Side-chain requirements of a nanobody interface with a RelE/ParE family toxin

The target is a RelE/ParE family toxin from a type II toxin-antitoxin system, represented by this sequence: MAKITIKPQALSQFDEIVKSVIEFTGFETSGIRLQSDIFDKIEQIAFMPLSGRAREDGTRETFVRRYRIVYDYDRQADEVIILAIIHSSRLYPRL

The starting binder is a nanobody (VHH) of 116 residues: QVQLQESGGGLVQAGGSLRLSCAASGNIFRILIMGWYRQAPGKEREFVAGISGRILFLADSVKGRFTISRDNAKNTVYLQMNSLKPEDTAVYYCAAKDRIIFEWYWGQGTQVTVSS

A model of the two together, with the target as the first chain:
């Protein structure tokens, strides 16, 4: 399995997403389930780093529920780098 | 409730190494992420490194120099800091993310000072 590194911006986005789901639903258990689903997807990426859809900028993306995970795969280091975790309706801008 | 106890801070010359430890006790199954933040004088507290299972979290400024690891039997995380620079001087706080209320627990902090 590849090493998994999550950038601080993606950690912040993950935090905001989970907090928003708890606030919207009124249930902490919705947050726990979402956390688990996102982390399970990230581990699936580490098992198959090339499984995500390639983007034109060389990053890759995959989805869990209504959320997009944008990542890089460094083949030399065998490392997955999670760049963003955002709602699937949002585009990941690379400026 | 989760209690965090840091150790290992100190004074070191630039280019040197330190190893920080943080032992967690209490409701440890509440912990989603364990890791480290730091705060330099006059600056905002910033994320340094964290670990959750096999998932690592690393700030770009420390990647390649700092390594985070965990001893599951002791519920202890370690921050190995190599190639230290004066800009790494800060109070380093152990932090743990509660998976249920989704808030951070904080240690008391340990001073790391890197002299040039």
């Amino acid at each position: 399995m590849a090493k998994i590194t999550i950038k601080p911006q993606a950690l912040s986005q993950f935090d905001e997403i989970v907090k928003s789901v708890i606030e919207f639903t009124g249930f902490e258990t919705s947050g726990i389930r979402l956390q688990s689903d996102i982390f399970d997807k990230i581990e699936q990426i580490a098992f198959m780093p090339l499984s995500g859809r390639a983007r034109e900028d060389g990053t890759r993306e995959t989805f869990v529920r209504r959320y997009r995970i944008v990542y890089d795969y460094d083949r030399q280091a065998d490392e997955v780098i999670i760049l963003a975790i955002i709602h699937s309706s949002r585009l990941y801008p690379r400026l | 409730q989760v209690q965090l106890q840091e150790s290992g801070g100190g004074l070191v010359q630039a280019g040197g190494s330190l190893r920080l430890s943080c032992a967690a006790s209490g409701n440890i199954f509440r912990i989603l992420i364990m890791g480290w933040y730091r705060q330099a004088p006059g600056k905002e507290r910033e994320f340094v490194a964290g670990i959750s299972g096999r998932i690592l979290f690393l700030a770009d400024s420390v990647k390649g120099r700092f390594t985070i690891s965990r001893d599951n039997a002791k519920n202890t995380v370690y921050l190995q800091m190599n190639s230290l620079k004066p800009e790494d001087t800060a109070v380093y706080y152990c932090a743990a993310k509660d998976r249920i209320i989704f808030e951070w627990y904080w240690g008391q902090g340990t001073q790391v000072t890197v002299s040039s």

The site combines a helical surface of the target, including Phe14, Asp15, Glu28, Gln35 and Phe39, with an N-terminal strand carrying Ile4 and Ile6. The binder's CDR2 loop pairs with that strand, CDR1 and CDR3 lie against the helices, and framework residues add nonpolar contacts and salt bridges. Numbering is sequential along each chain and follows no antibody scheme.

All structures and binding outcomes here are predictions, with no affinity measurements behind them. Each variant is made from and compared with the reference, the best design up to that point, and its replacements are discarded unless stated otherwise.

With Arg99Gly and Ile100Val in CDR3, predicted binding weakens greatly. In the starting design, the backbone of binder Arg99 hydrogen-bonds to target Gln35, and binder Ile100 rests against target Glu28 and Ile32. The variant has no reliable pose, so its contacts are unknown, but glycine may loosen the loop while valine offers less packing surface.

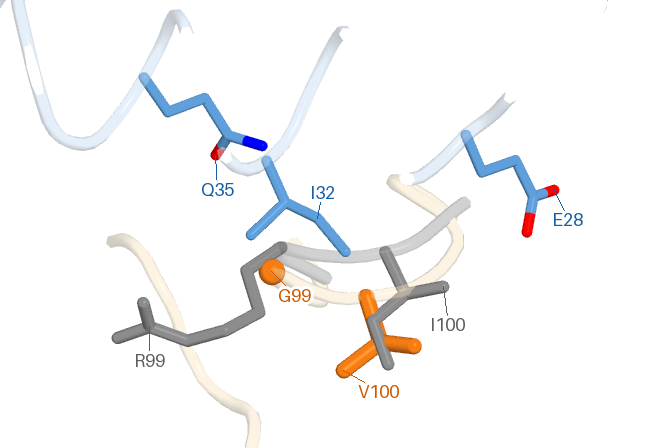
Arg99Gly and Ile100Val are overlaid on the reference pose, with old side chains gray, new ones orange, and target Glu28, Ile32 and Gln35 blue. The close-ups each come from a single predicted structure, whose polar contacts are dashed; the text goes by what most predictions agree on, which may be fewer bonds.

In the presence of Arg54Glu and Leu58Gly in CDR2, modelled binding appears greatly enhanced. Binder Leu58 only grazes the target, whereas Gly58 forms a backbone hydrogen bond with target Ile6. Position 54 gives up packing on target Met1 for a glancing contact with Ile4. Elsewhere, a salt bridge forms between binder Glu103 and target Lys19, that between binder Lys63 and target Glu79 breaks, and binder Ile100 leaves target Ile32. Longer strand pairing plausibly contributes, although neither replacement is tested alone. This variant becomes the reference.

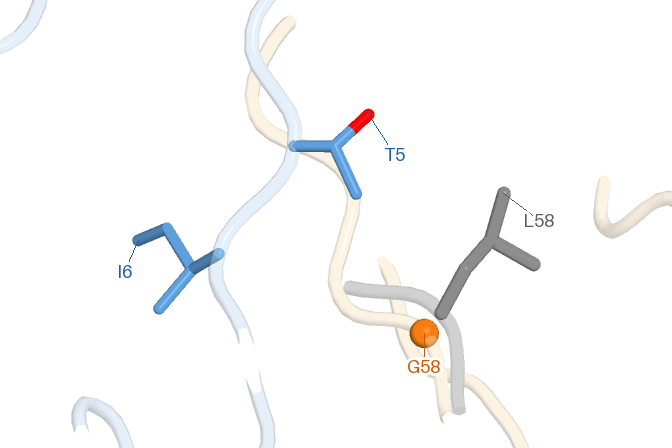
Leu58Gly is shown beside target Thr5 and Ile6.

Ile55Leu in CDR2, together with Ile100Val, sharply weakens predicted binding. In the reference, binder Ile55 sits among target Ile4, Ile6 and Phe39, and binder Ile100 meets target Glu28. The variant cannot be placed with confidence, and the old contacts do not explain why such conservative changes cost so much.

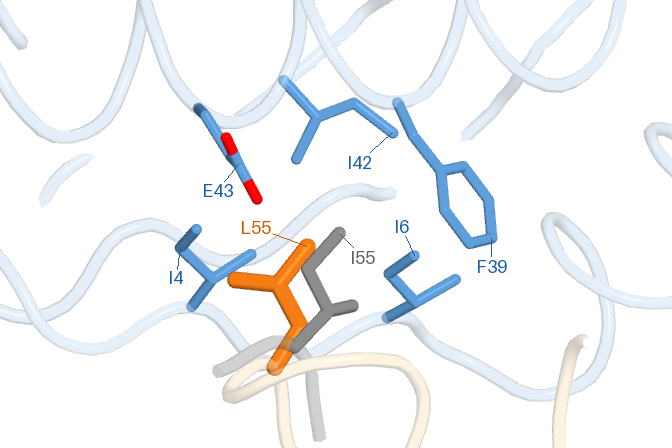
Ile55Leu is overlaid on the reference pose among target Ile4, Ile6, Phe39, Ile42 and Glu43.

With Leu56Ile, Gly58Gln and Lys97Arg, computed binding falls steeply. The reference pairs the backbone of positions 56 and 58 with the target strand, while Lys97 in CDR3 forms a salt bridge with target Asp15. No dependable pose emerges for the variant. Since arginine keeps the charge, altered side-chain shape or bulk is a possible cause.

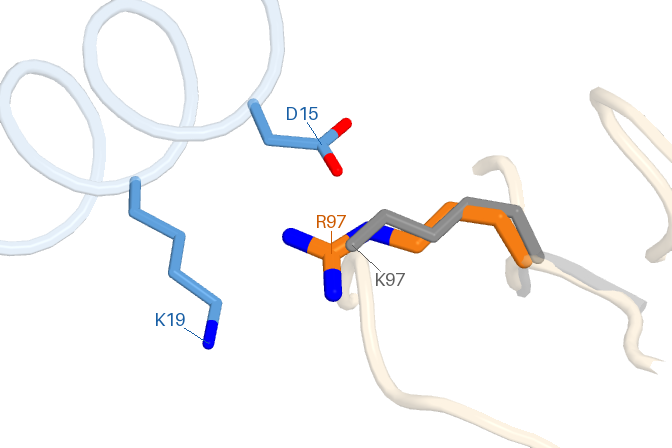
Lys97Arg is overlaid on the reference pose near target Asp15 and Lys19.

In the presence of Leu32Ile, Glu54Ser and Gly58Ile, predicted binding appears much diminished. Leu32 in CDR1 ordinarily lies against target Phe14, Gln35 and Phe39, while binder Glu54 makes little contact. The new arrangement is uncertain, but isoleucine branches close to the backbone and might disturb either the packing at 32 or the strand pairing at 58.

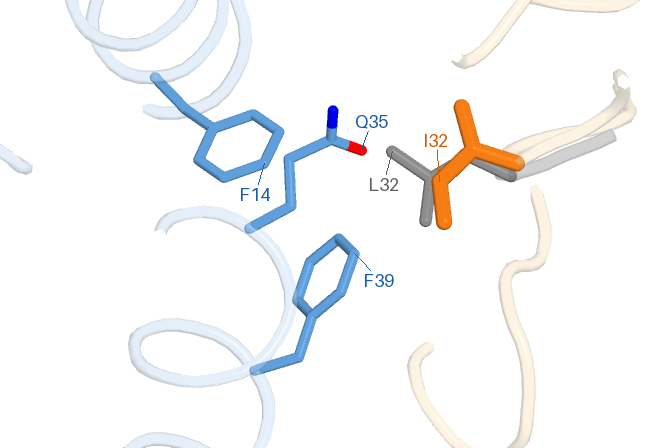
Leu32Ile is shown with target Phe14, Gln35 and Phe39.

Glu54Arg, Ile55Phe and Phe102Trp together improve predicted binding. The restored Arg54 lies against target Met1 and Ile4, hydrogen-bonds to the Ala2 backbone and forms a salt bridge with Glu43. Binder Phe55 keeps the isoleucine's contacts and also reaches target Ile42 and Glu43. In CDR3, Trp102 retains packing against target Phe14, Asp15, Val18, Lys19 and Gln35, adds Ile22, and hydrogen-bonds to Asp15 and its backbone. The larger aromatics probably fill their sites better, and the indole supplies a donor that phenylalanine lacks, though the credit cannot be divided. Binder Asp60 loses its packing on target Lys7, and binder Glu103 its salt bridge. All three replacements enter the reference.

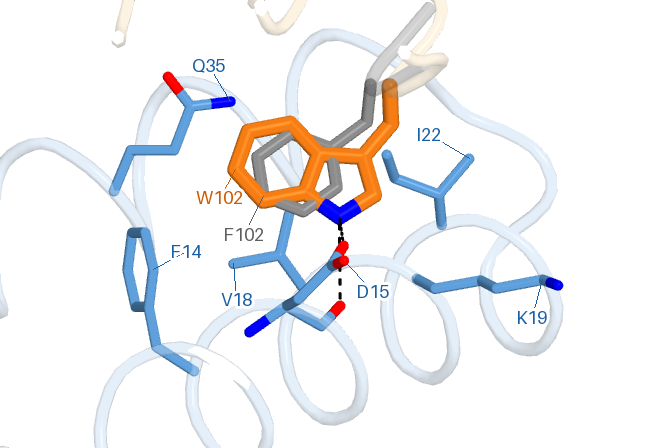
Phe102Trp is shown with target Phe14, Asp15, Val18, Lys19, Ile22 and Gln35.

With Gly58Leu, Lys97Arg and Trp102Phe, modelled binding weakens greatly. Binder Arg97 preserves the salt bridge to target Asp15, but Leu58 loses the backbone bond to the target strand. Binder Phe102 lacks the indole's hydrogen bonding and packs only against target Asp15, Val18 and Lys19. These losses seem to outweigh small gains elsewhere, including the restored bridge from binder Lys63 to target Glu79.

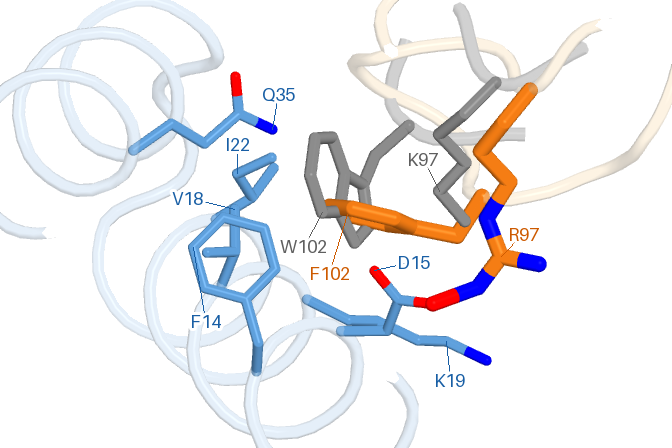
Trp102Phe and Lys97Arg are shown with target residues including Asp15, Val18 and Lys19.

In the presence of Phe55Ile, Ala59Ser and Trp102Ile, computed binding appears strongly diminished. Binder Ile55 falls short of target Ile42 and Glu43, Ile102 retains only target Lys19, and binder Arg54 loses its bond to target Ala2. Position 59 merely brushes target Pro8 in either form, so removal of the aromatic rings is the likelier cause.

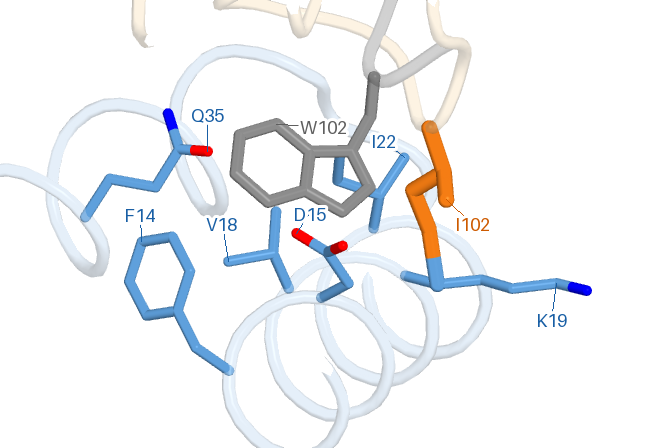
Trp102Ile is shown with target Phe14, Asp15, Val18, Lys19, Ile22 and Gln35.

Leu56Tyr, Ile100Tyr and Trp102Lys greatly weaken predicted binding. The variant has no trustworthy pose. Lysine would replace the broad indole with a positive charge near target Lys19, while the tyrosines would add bulk beside the paired strand and target Glu28. Any of these could be unfavorable.

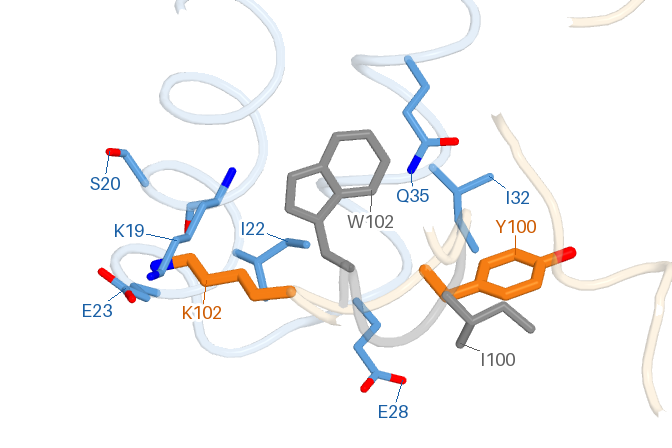
Trp102Lys and Ile100Tyr are overlaid on the reference pose near target Lys19, Ile22, Glu28 and Ile32.

With Leu32Ile and Phe57Asn, expected binding drops sharply. Phe57 in CDR2 covers target Ile6 and Leu11 in the reference, and a small polar amide would probably suit these aliphatic partners poorly. The variant's placement is unresolved, however, and disturbed packing of position 32 against the target helices could also contribute.

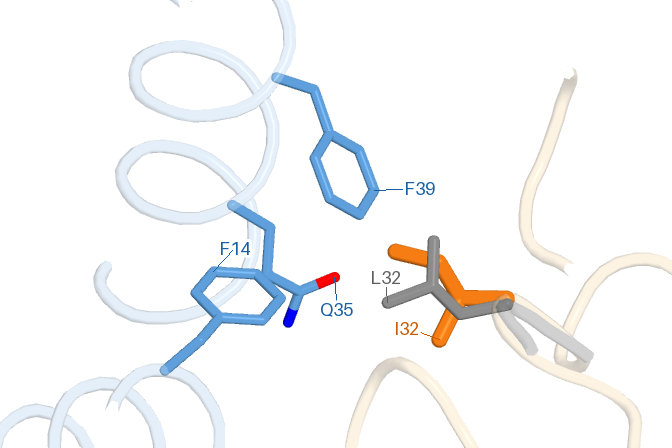
Leu32Ile is drawn beside target Phe14, Gln35 and Phe39.

In the presence of Phe55Leu and Leu56Asn, modelled binding appears diminished. Binder Asn56 maintains the backbone pairing with target Ile4 and Ile6. Binder Leu55 still meets those residues and target Phe39, but no longer Ile42 or Glu43, suggesting that a less completely filled pocket contributes to the decline.

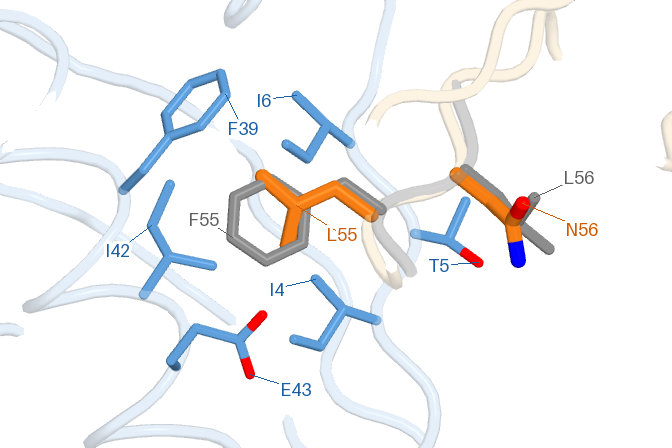
Phe55Leu and Leu56Asn are shown with target Ile4, Thr5, Ile6, Phe39, Ile42 and Glu43.

Arg54Tyr and Leu56Thr greatly weaken computed binding. Binder Thr56 keeps the strand pairing and adds a hydrogen bond to the backbone of target Ile4. Binder Tyr54 retains only target Met1, giving up Ala2, Ile4 and the Glu43 salt bridge. Loss of the arginine's polar contacts is the more visible explanation, although a cost from threonine is not excluded.

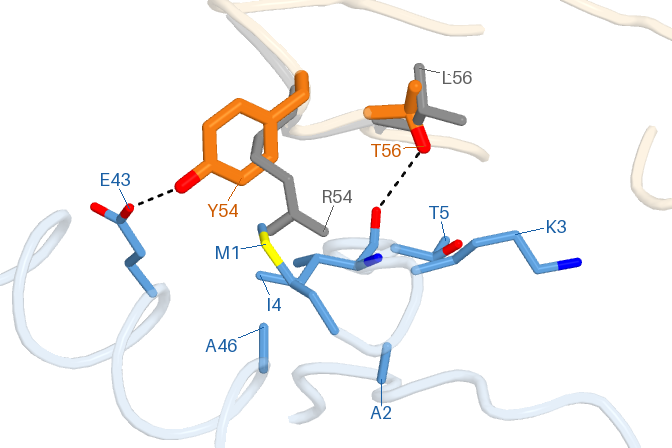
Arg54Tyr and Leu56Thr are shown with target residues including Met1, Ala2, Ile4 and Glu43.

With Phe55Tyr and Lys97Arg, predicted binding falls steeply. No reliable complex is obtained. Tyrosine might bury a hydroxyl in the largely nonpolar pocket around target Phe39 and Ile42. However, every variant carrying Arg97 fares poorly, so changing this partner of target Asp15 may matter too.

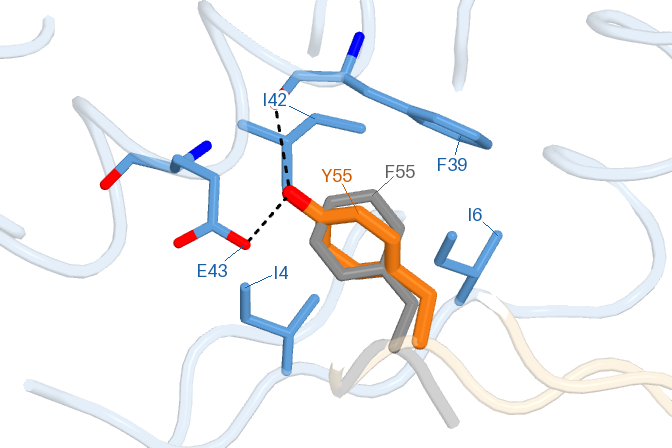
Phe55Tyr is shown among target Ile4, Ile6, Phe39, Ile42 and Glu43.

In the presence of Ile33Ser, Phe55Tyr and Leu56Tyr, modelled binding appears greatly diminished. Ile33 in CDR1 only skims target Leu11 in the reference, whereas positions 55 and 56 fill the pocket and pair with the strand. The tyrosines may crowd this region, but the pose is too uncertain to confirm it.

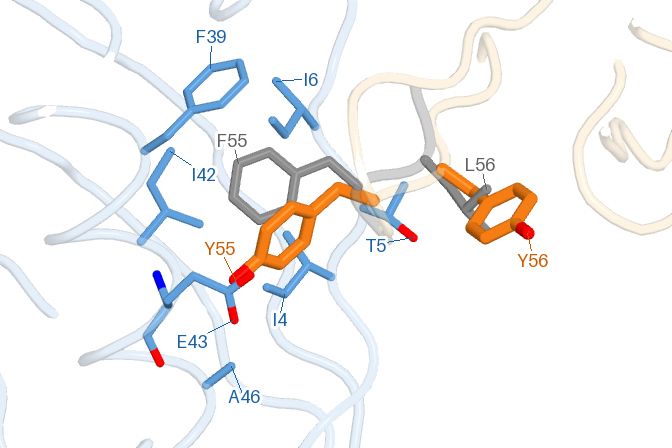
Phe55Tyr and Leu56Tyr are overlaid on the reference pose near target Ile4, Thr5, Ile6 and Phe39.

Leu32Glu and Gly58Met together have little effect on predicted binding. Binder Met58 keeps the backbone bond to target Ile6, so that bond does not require glycine. Binder Glu32 retains target Phe39 but loses Phe14 and Gln35, while binder Trp102 loses target Ile22 and its bond to the Asp15 backbone. The renewed bridge from binder Lys63 to target Glu79 may partly compensate. The reference is unchanged.

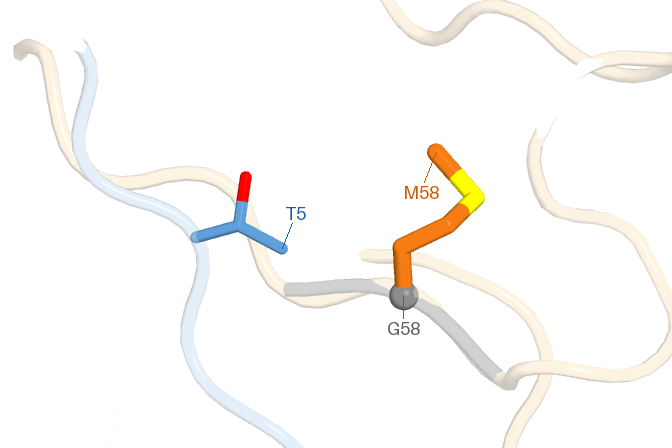
Gly58Met is shown beside target Thr5.

With Phe55Val, Ile101His and Trp102Gln, computed binding weakens severely. Binder Ile101 has only marginal contact with target Glu28 in the reference, whereas both aromatic residues pack extensively. Losing their surface is a plausible cause, though the variant's own contacts cannot be established.

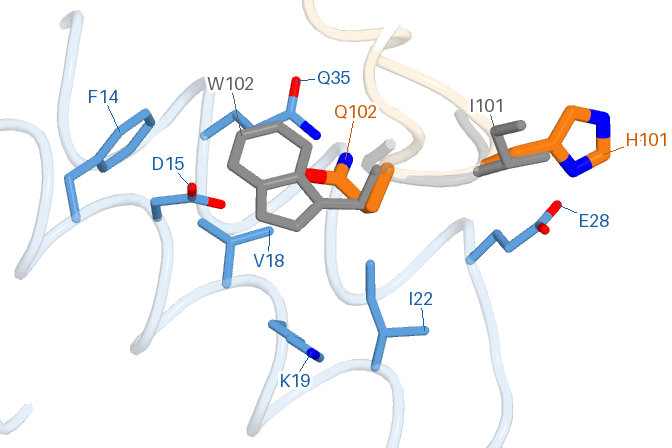
Trp102Gln and Ile101His are overlaid on the reference pose near target Phe14, Asp15, Ile22 and Glu28.

In the presence of Arg54Leu, Arg99Asn and Trp102His, expected binding appears much reduced. Leucine cannot form the salt bridge with target Glu43, and histidine offers the helices a smaller ring than tryptophan, both plausible costs. Without a credible pose, the fate of the bond between the position 99 backbone and target Gln35 is unknown.

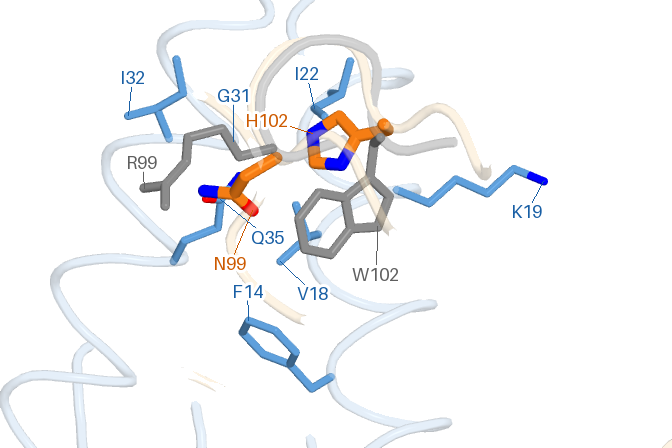
Trp102His and Arg99Asn are overlaid on the reference pose near target Phe14, Val18, Ile22 and Gln35.

Gly58Met and Ile100Arg improve predicted binding. Where binder Ile100 simply rests on target Glu28, Arg100 adds a salt bridge to it and reaches target Ile32. A long aliphatic stem ending in a positive charge seems well suited to these nonpolar and acidic neighbors. Binder Met58 preserves the strand pairing, Lys63 regains target Glu79, and Arg99 loses its bond to target Gln35. The new charge pair is an attractive explanation, but methionine may also contribute. Both replacements enter the reference.

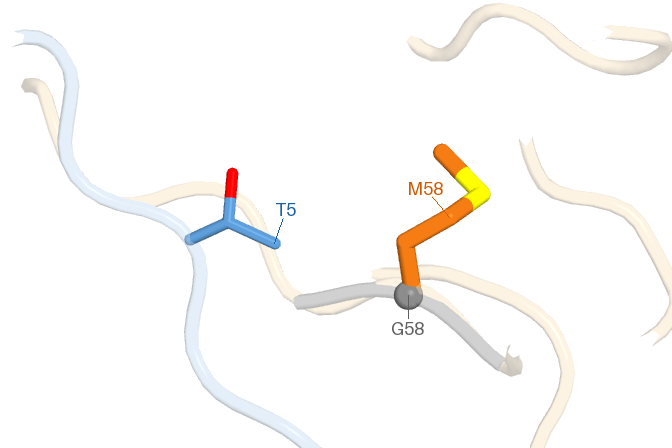
Gly58Met is drawn next to target Thr5.

With Ile101Tyr and Trp104His in CDR3, modelled binding weakens greatly. Binder Trp104 hydrogen-bonds to target Asp15, whereas His104 makes no lasting contact. Binder Tyr101 now packs against target Glu28, and binder Arg100 loses its salt bridge there, perhaps through competition. Binder Met58 also loses its bond to the target strand, and the recovered bond from Arg99 to target Gln35 apparently does not compensate.

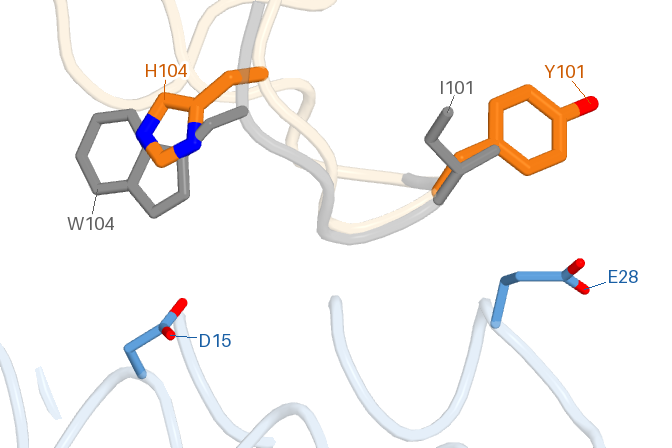
Ile101Tyr and Trp104His are shown with target Asp15 and Glu28.

The best design overall carries Ile55Phe, Leu58Met, Ile100Arg and Phe102Trp relative to the starting nanobody, and is predicted to bind far better, with a confidently modelled interface. Its sequence is: QVQLQESGGGLVQAGGSLRLSCAASGNIFRILIMGWYRQAPGKEREFVAGISGRFLFMADSVKGRFTISRDNAKNTVYLQMNSLKPEDTAVYYCAAKDRRIWEWYWGQGTQVTVSS

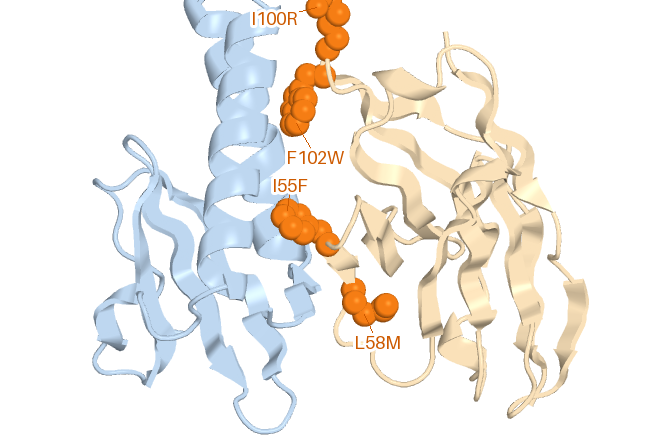
The whole final complex is shown with the target pale blue, the binder pale orange, and side chains that differ from the start as orange spheres.

The predictions favor a binder whose CDR2 backbone pairs with target Ile4 and Ile6 through positions 56 and 58. Glycine or methionine at 58 allows this pairing in full, whereas leucine does not. They also favor broad aromatic side chains: phenylalanine at 55 in the pocket around target Phe39 and Ile42, phenylalanine at 57 over target Ile6 and Leu11, and tryptophan at 102 against the helices. Binder Leu32 and Phe47 add further packing, although glutamate at 32 is tolerated alongside Met58.

Around this core, the favored design complements the target's charges. Binder Arg54, Lys63, Lys97 and Arg100 meet target Glu43, Glu79, Asp15 and Glu28, respectively, while binder Asp60 pairs with target Lys7 and binder Trp104 hydrogen-bonds to target Asp15. The predictions disfavor variants with aliphatic residues or tyrosine at 55, smaller residues at 57, 102 or 104, isoleucine at 32, valine at 100, arginine at 97, or replacements of Leu56. Because each of these changes occurs with others, the preferences are better supported for the combinations than for any single residue.